# Fitting a nanobody to a high-potential iron-sulfur protein

A surface made largely of alanine, leucine and proline poses an awkward chemical problem. It offers few side chains for hydrogen bonding, and any polar groups among them must give up water when a binder arrives. Such was the site on this target, a high-potential iron-sulfur protein from Betaproteobacteria, and the binder was a 122-residue nanobody. All structures here were computed, and every verdict on binding is a prediction drawn from a modeled interface, with nothing measured.

The target sequence, possibly one domain of the protein: MTSRREFIQIVPLAGAALFTGRSAMAAPVDEKDPQAVALGYVADAAKADKAKYKQFVAGSHCGNCALFQGKPTDATGNCPLFAGKQVNNKGWCSAWAKKA

The starting nanobody: QVQLVESGGGLVQAGGSLRLSCAASGSTFRKILEGWYRQAPGKQRELVAVIDADGDTAYADSVEGRSTISSDNAKNTVYLQLSSLKPEDTAVYYCNALYLDLRRYAVLYDYWGQGTQVTVSS

Numbering runs sequentially along each chain, not by an antibody scheme. At the outset, the nanobody's CDR2 and framework Leu47 lay against the target helix running through Pro34, Gln35, Val37 and Ala38. CDR1 reached target Gln35, Leu39 and Ala95, while CDR3 covered Ala66, Leu67, Pro80 and Leu81. Binder Gln1, Tyr109 and Tyr111 met target Arg5. Each step applied one or more substitutions to the incumbent, the best design up to that point, and was judged against it.

Step 1. The substitution p.Leu98Met, in CDR3, was predicted to improve binding. Leucine had only grazed target Leu81, whereas methionine packed against it, and the pose shifted. A longer, unbranched side chain probably reached this nonpolar neighbor more easily. The variant became the incumbent.

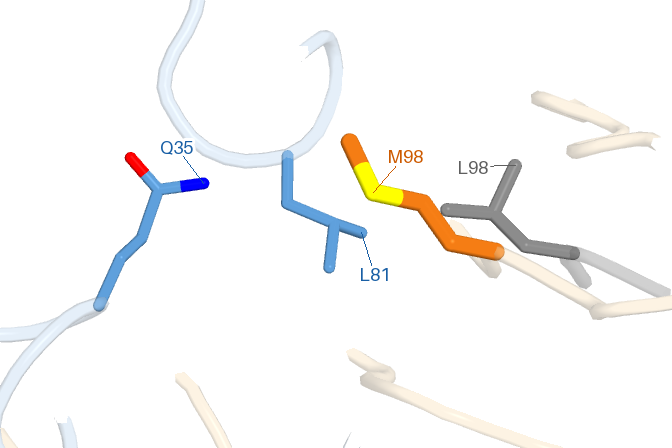
The p.Leu98Met substitution beside target Gln35 and Leu81, with the old side chain gray, the new one orange and target residues blue. Throughout, dashed lines are the polar contacts of just the one model drawn; the text follows the consensus of the predictions, so the two can differ.

Step 2. In CDR1, p.Leu33Ile brought a predicted gain and was carried forward. Leucine had rested on target Gln35 and Leu39; isoleucine kept only Leu39. Since the two are isomers, the benefit presumably came from shape, with a branch nearer the backbone fitting better against the helix.

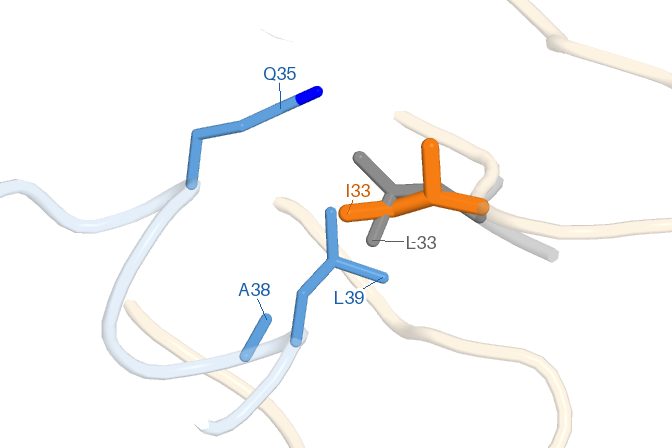
The p.Leu33Ile substitution with target Gln35, Ala38 and Leu39.

Step 3. For p.Asp56Gly, in CDR2, the predicted effect was negative. Aspartate had packed on target Ala38, formed a salt bridge with Lys52 and hydrogen-bonded to Tyr53. Glycine merely brushed Ala38 and Lys52. The pose moved, bringing binder Val50 onto target Ala38 and letting binder Asp52 and Asp54 hydrogen-bond to target Ser94 and Gln55, respectively. These contacts apparently could not make up for the missing side chain, and Asp56 stayed.

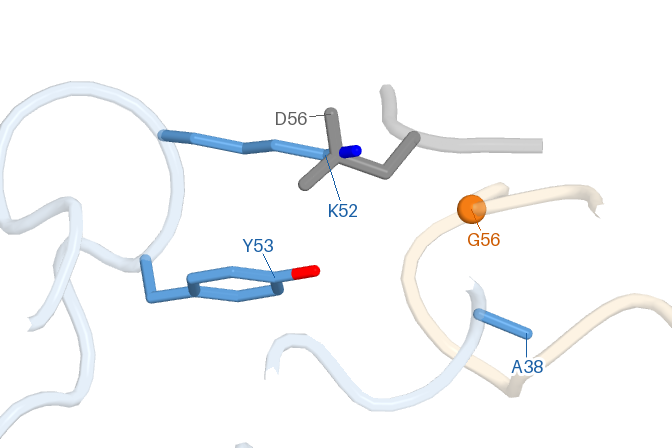
The p.Asp56Gly substitution with target Ala38, Lys52 and Tyr53.

Step 4. The CDR2 pair p.Val50Asn + p.Tyr59Trp gave a large predicted loss and was discarded. Position 50 traded packing on target Pro34 for a hydrogen bond to Gln35, while position 59 hardly reached Pro34 with either ring. Binder Met98 also came off target Leu81. Replacing a nonpolar cover for proline with an amide may have been costly, but the effects of the two substitutions could not be separated.

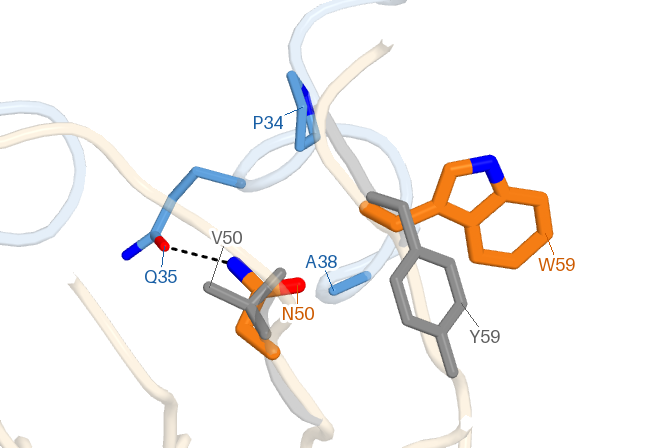
The p.Val50Asn + p.Tyr59Trp substitutions with target Pro34, Gln35 and Ala38.

Step 5. In CDR3, p.Tyr105Arg was predicted to be tolerated, with no real change. Neither side chain held a lasting contact with the target, which probably explains why an aromatic ring could give way to a positive charge. The incumbent remained.

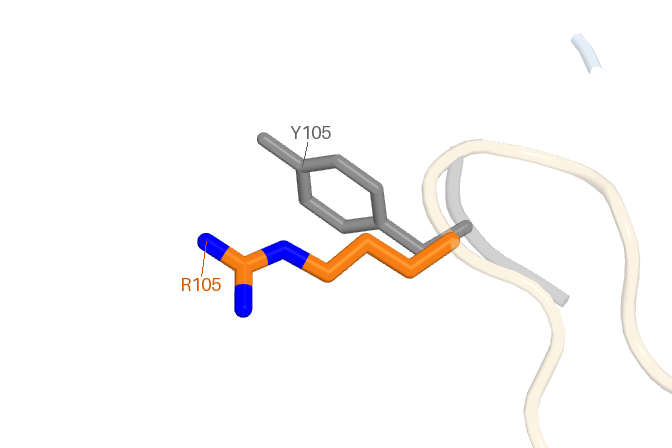
The p.Tyr105Arg substitution, with the old binder laid onto the new pose and no target residue near enough to draw.

Step 6. The CDR1 substitution p.Ile32Leu was predicted to impair binding severely, so Ile32 was retained. Both isomers packed on target Leu81 and Ala95, and the contacts did not explain the difference. Isoleucine's branching may have suited the space or supported the loop's shape.

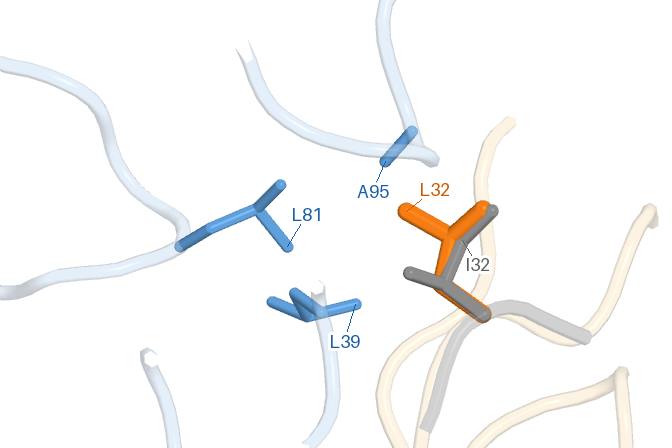
The p.Ile32Leu substitution with target Leu39, Leu81 and Ala95.

Step 7. With p.Ile33Val came a large predicted loss. Where isoleucine had packed on target Leu39, valine only skimmed Leu39 and Gln35. The pose shifted, and binder Val50 picked up target Ala38. Valine branches like isoleucine but is a carbon shorter, so together with step 2 this suggested that position 33 needed both the shape and the reach. Ile33 stayed.

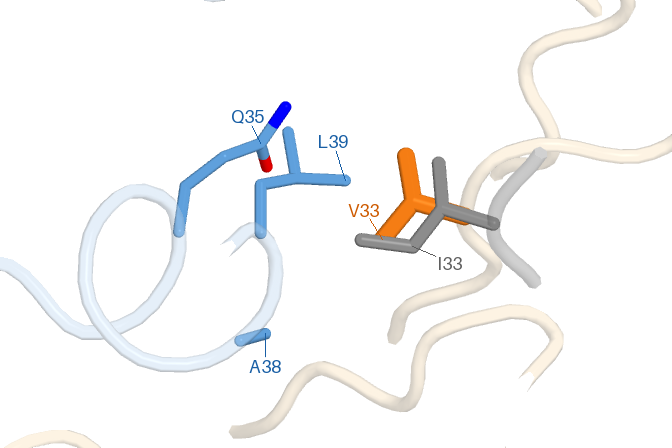
The p.Ile33Val substitution with target Gln35, Ala38 and Leu39.

Step 8. Combining p.Ile32Met + p.Asp54Ile was predicted to be highly damaging, and the pair was dropped. Beforehand, Ile32 had sat against target Leu81 and Ala95, and CDR2 Asp54 had lightly touched Tyr53, Gln55 and Ser94. The variant could not be placed reliably on the target, leaving no new contacts to interpret. Losing Ile32 was a plausible cause given step 6, but so was putting a hydrocarbon among polar neighbors.

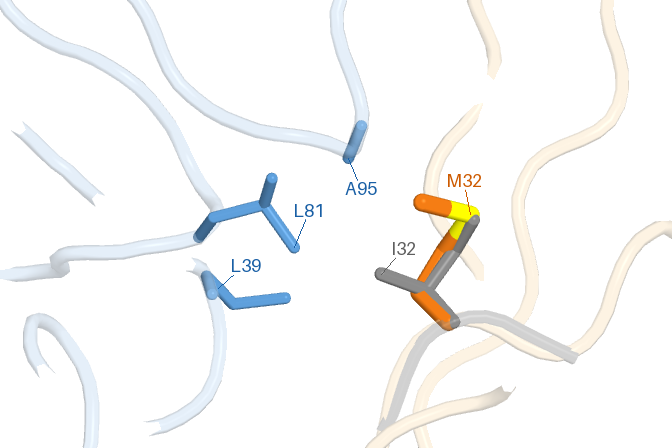
The p.Ile32Met substitution with target Leu39, Leu81 and Ala95, the variant laid onto the earlier design's pose.

Step 9. For p.Asp52Ser + p.Leu100Met, the predicted effect was strongly positive, and the variant took over as incumbent. In CDR2, aspartate had simply leaned on target Ala38, whereas serine hydrogen-bonded to its backbone. In CDR3, methionine kept leucine's contact with target Leu67 and extended to Ala97. Binder Asp54 also gained a hydrogen bond to target Gln55. A small hydroxyl is generally easier to bury than a carboxylate, and a flexible chain can spread across a nonpolar patch. Either or both may have helped, as neither substitution was tried alone.

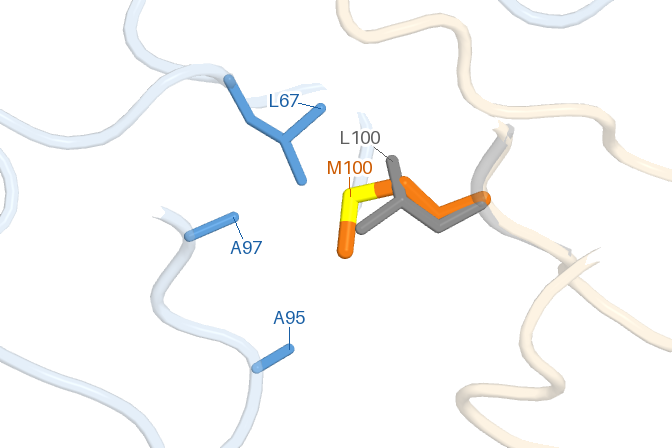
The p.Leu100Met substitution with target Leu67, Ala95 and Ala97, the old binder laid onto the new pose.

Step 10. The predicted effect of p.Tyr109Phe, in CDR3, was neutral, and the incumbent stood. Although Tyr109 had lain against target Arg5 in the starting design, it now had no stable partner, and phenylalanine found none. The hydroxyl seemed dispensable.

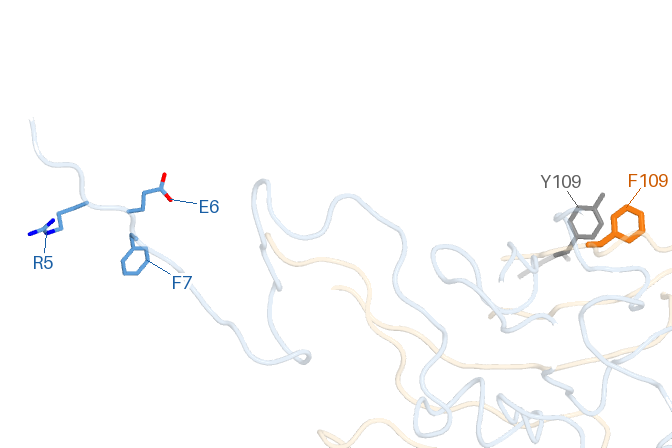
The p.Tyr109Phe substitution with target Arg5, Glu6 and Phe7.

Step 11. The substitution p.Met100Trp was predicted to impair binding sharply. Tryptophan preserved methionine's packing on target Leu67 and Ala97 and added Ala95, so the contacts alone did not account for the result. Its broad, rigid ring may have fitted poorly where aliphatic side chains had been accommodated. Met100 was kept.

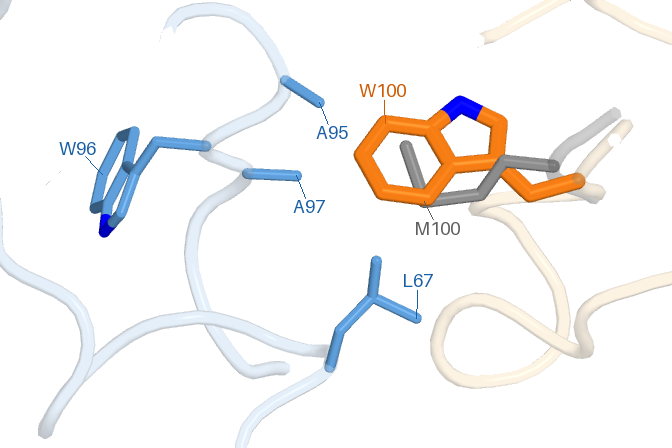
The p.Met100Trp substitution with target Leu67, Ala95, Trp96 and Ala97.

Step 12. Tried on the current incumbent, p.Tyr105Arg again produced neither a predicted gain nor a loss. As in step 5, both side chains lacked any persistent contact with the target, and tyrosine remained.

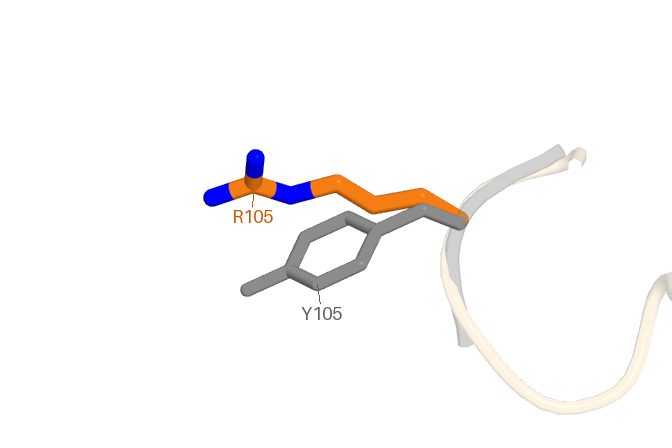
The p.Tyr105Arg substitution, with no target residue close enough to be shown.

Step 13. In CDR3, p.Asp110Glu left predicted binding about where it was. Aspartate had made no consistent contact, and the longer glutamate just brushed target Arg4 and Arg5. The charges were complementary, but the encounter was probably too glancing to matter. It was not adopted.

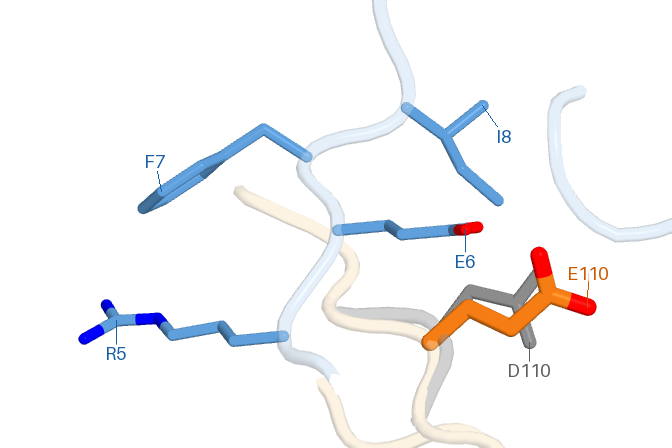
The p.Asp110Glu substitution with target Arg5, Glu6, Phe7 and Ile8.

Step 14. Together, p.Asp56Trp + p.Tyr111Leu led to a large predicted loss and were rejected. Tryptophan lay against target Lys52 and Tyr53 but gave up aspartate's polar bonds to them and its packing on Ala38, and the pose changed. CDR3 position 111 had no firm contact before or after. That made the bulky ring at 56 the likelier cause, though it was not tested separately.

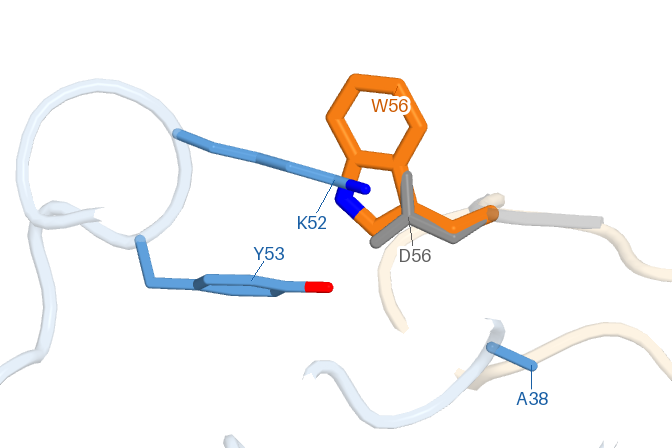
The p.Asp56Trp substitution with target Ala38, Lys52 and Tyr53.

Step 15. The substitution p.Asp110Ser was predicted to be tolerated but offered no advantage, so the incumbent held. Neither residue engaged the target steadily, and the negative charge appeared unnecessary. Binder Met98 lost its packing on target Leu81, a reminder that a contact could vanish from the model without changing the verdict.

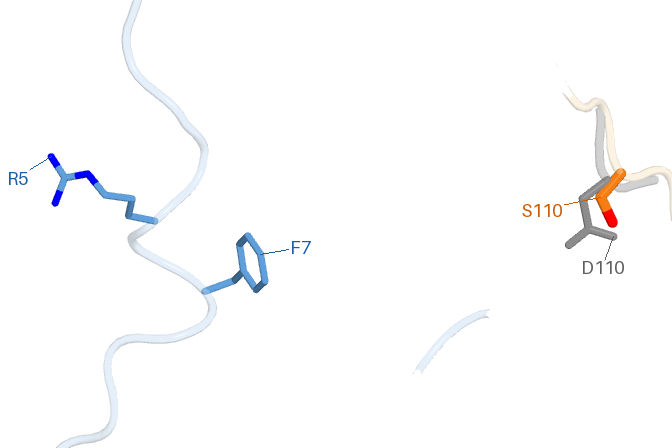
The p.Asp110Ser substitution with target Arg5 and Phe7.

Step 16. With p.Asp56Ser, the predicted effect was negligible. Serine still packed on target Ala38 and replaced the salt bridge to Lys52 with a hydrogen bond. The bond to Tyr53 disappeared, as did that between binder Asp54 and target Gln55. Set beside glycine and tryptophan, this suggested that a small polar side chain able to reach Lys52 mattered more than charge. Asp56 stayed in the incumbent.

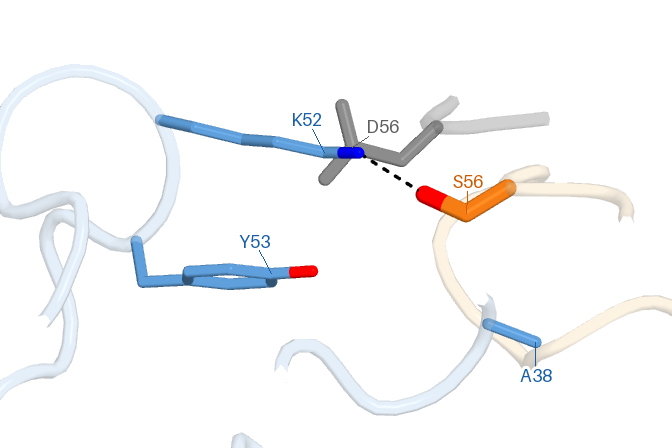
The p.Asp56Ser substitution with target Ala38, Lys52 and Tyr53.

Step 17. In CDR2, p.Asp54Glu + p.Ala58Ile was predicted to be very damaging and was not kept. Glutamate maintained the hydrogen bond to target Gln55, and isoleucine added Ala38 to alanine's contacts with Pro34 and Val37. However, the pose shifted and binder Val50 lost its hold on target Pro34. The extra bulk at 58 may have wedged the loop away from the helix, although the longer acid could also have contributed.

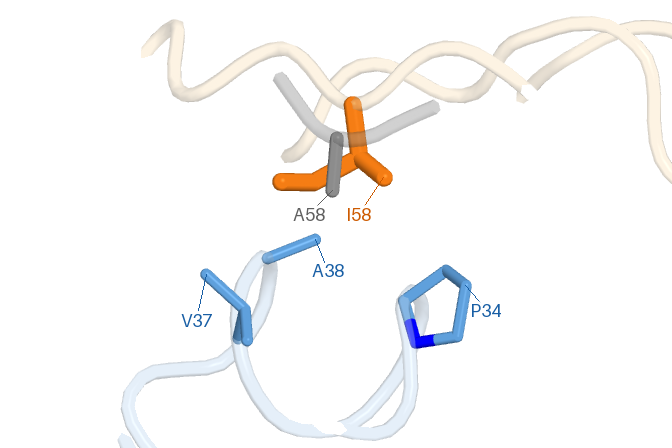
The p.Ala58Ile substitution with target Pro34, Val37 and Ala38.

Step 18. For p.Asp110Arg, the predicted effect was negative, and the incumbent stayed. Unlike the unengaged aspartate, arginine packed on target Ile8 and made a backbone-to-backbone hydrogen bond with Glu6, while binder Tyr109 returned to target Arg5. These additions did not explain the loss. Since glutamate and serine had been tolerated, a positive charge near target Arg4 and Arg5 was one possible cause.

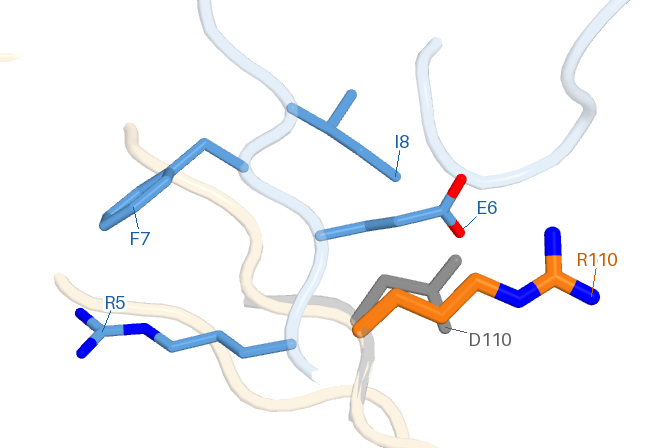
The p.Asp110Arg substitution with target Arg5, Glu6, Phe7 and Ile8.

The best design overall was the one from step 9, carrying p.Leu33Ile + p.Asp52Ser + p.Leu98Met + p.Leu100Met. It showed a large predicted gain over the start, and its interface was modeled with confidence.

The final nanobody: QVQLVESGGGLVQAGGSLRLSCAASGSTFRKIIEGWYRQAPGKQRELVAVISADGDTAYADSVEGRSTISSDNAKNTVYLQLSSLKPEDTAVYYCNAMYMDLRRYAVLYDYWGQGTQVTVSS

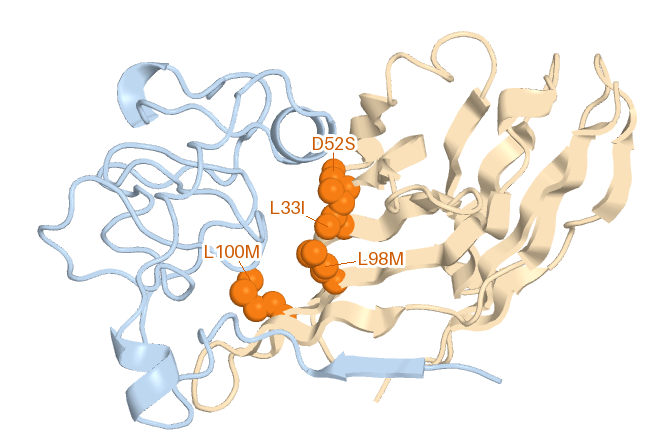
The whole final complex, with the target pale blue, the binder pale orange and the side chains that differ from the start as orange spheres.

For this target, the predictions favored closely fitted aliphatic side chains. In CDR1, that meant isoleucine at 32 against target Leu81 and Ala95, and at 33 against Leu39. In CDR3, they favored methionine at 98 beside target Leu81, and the best design had another at 100 across Leu67 and Ala97. Binder Ala106 covered target Ala66, and Leu108 covered Pro80 and Leu81, though neither was varied.

Along the target helix, the preferred design placed nonpolar Leu47, Val50 and a small Ala58 around Pro34. Its polar contacts came from short CDR2 side chains: Ser52 to the backbone of target Ala38, Asp54 to Gln55, and Asp56 to Lys52 and Tyr53, with serine an acceptable alternative at 56. Binder positions 105, 109 and 110 offered no predicted gain.

The predictions argued against leucine at 32, valine at 33, glycine at 56, tryptophan at 100 and arginine at 110. On the weaker evidence of paired substitutions, they also discouraged a polar residue at 50 and bulk at 56 or 58. Throughout, they appeared to favor the fit of a side chain over the number of neighbors it touched.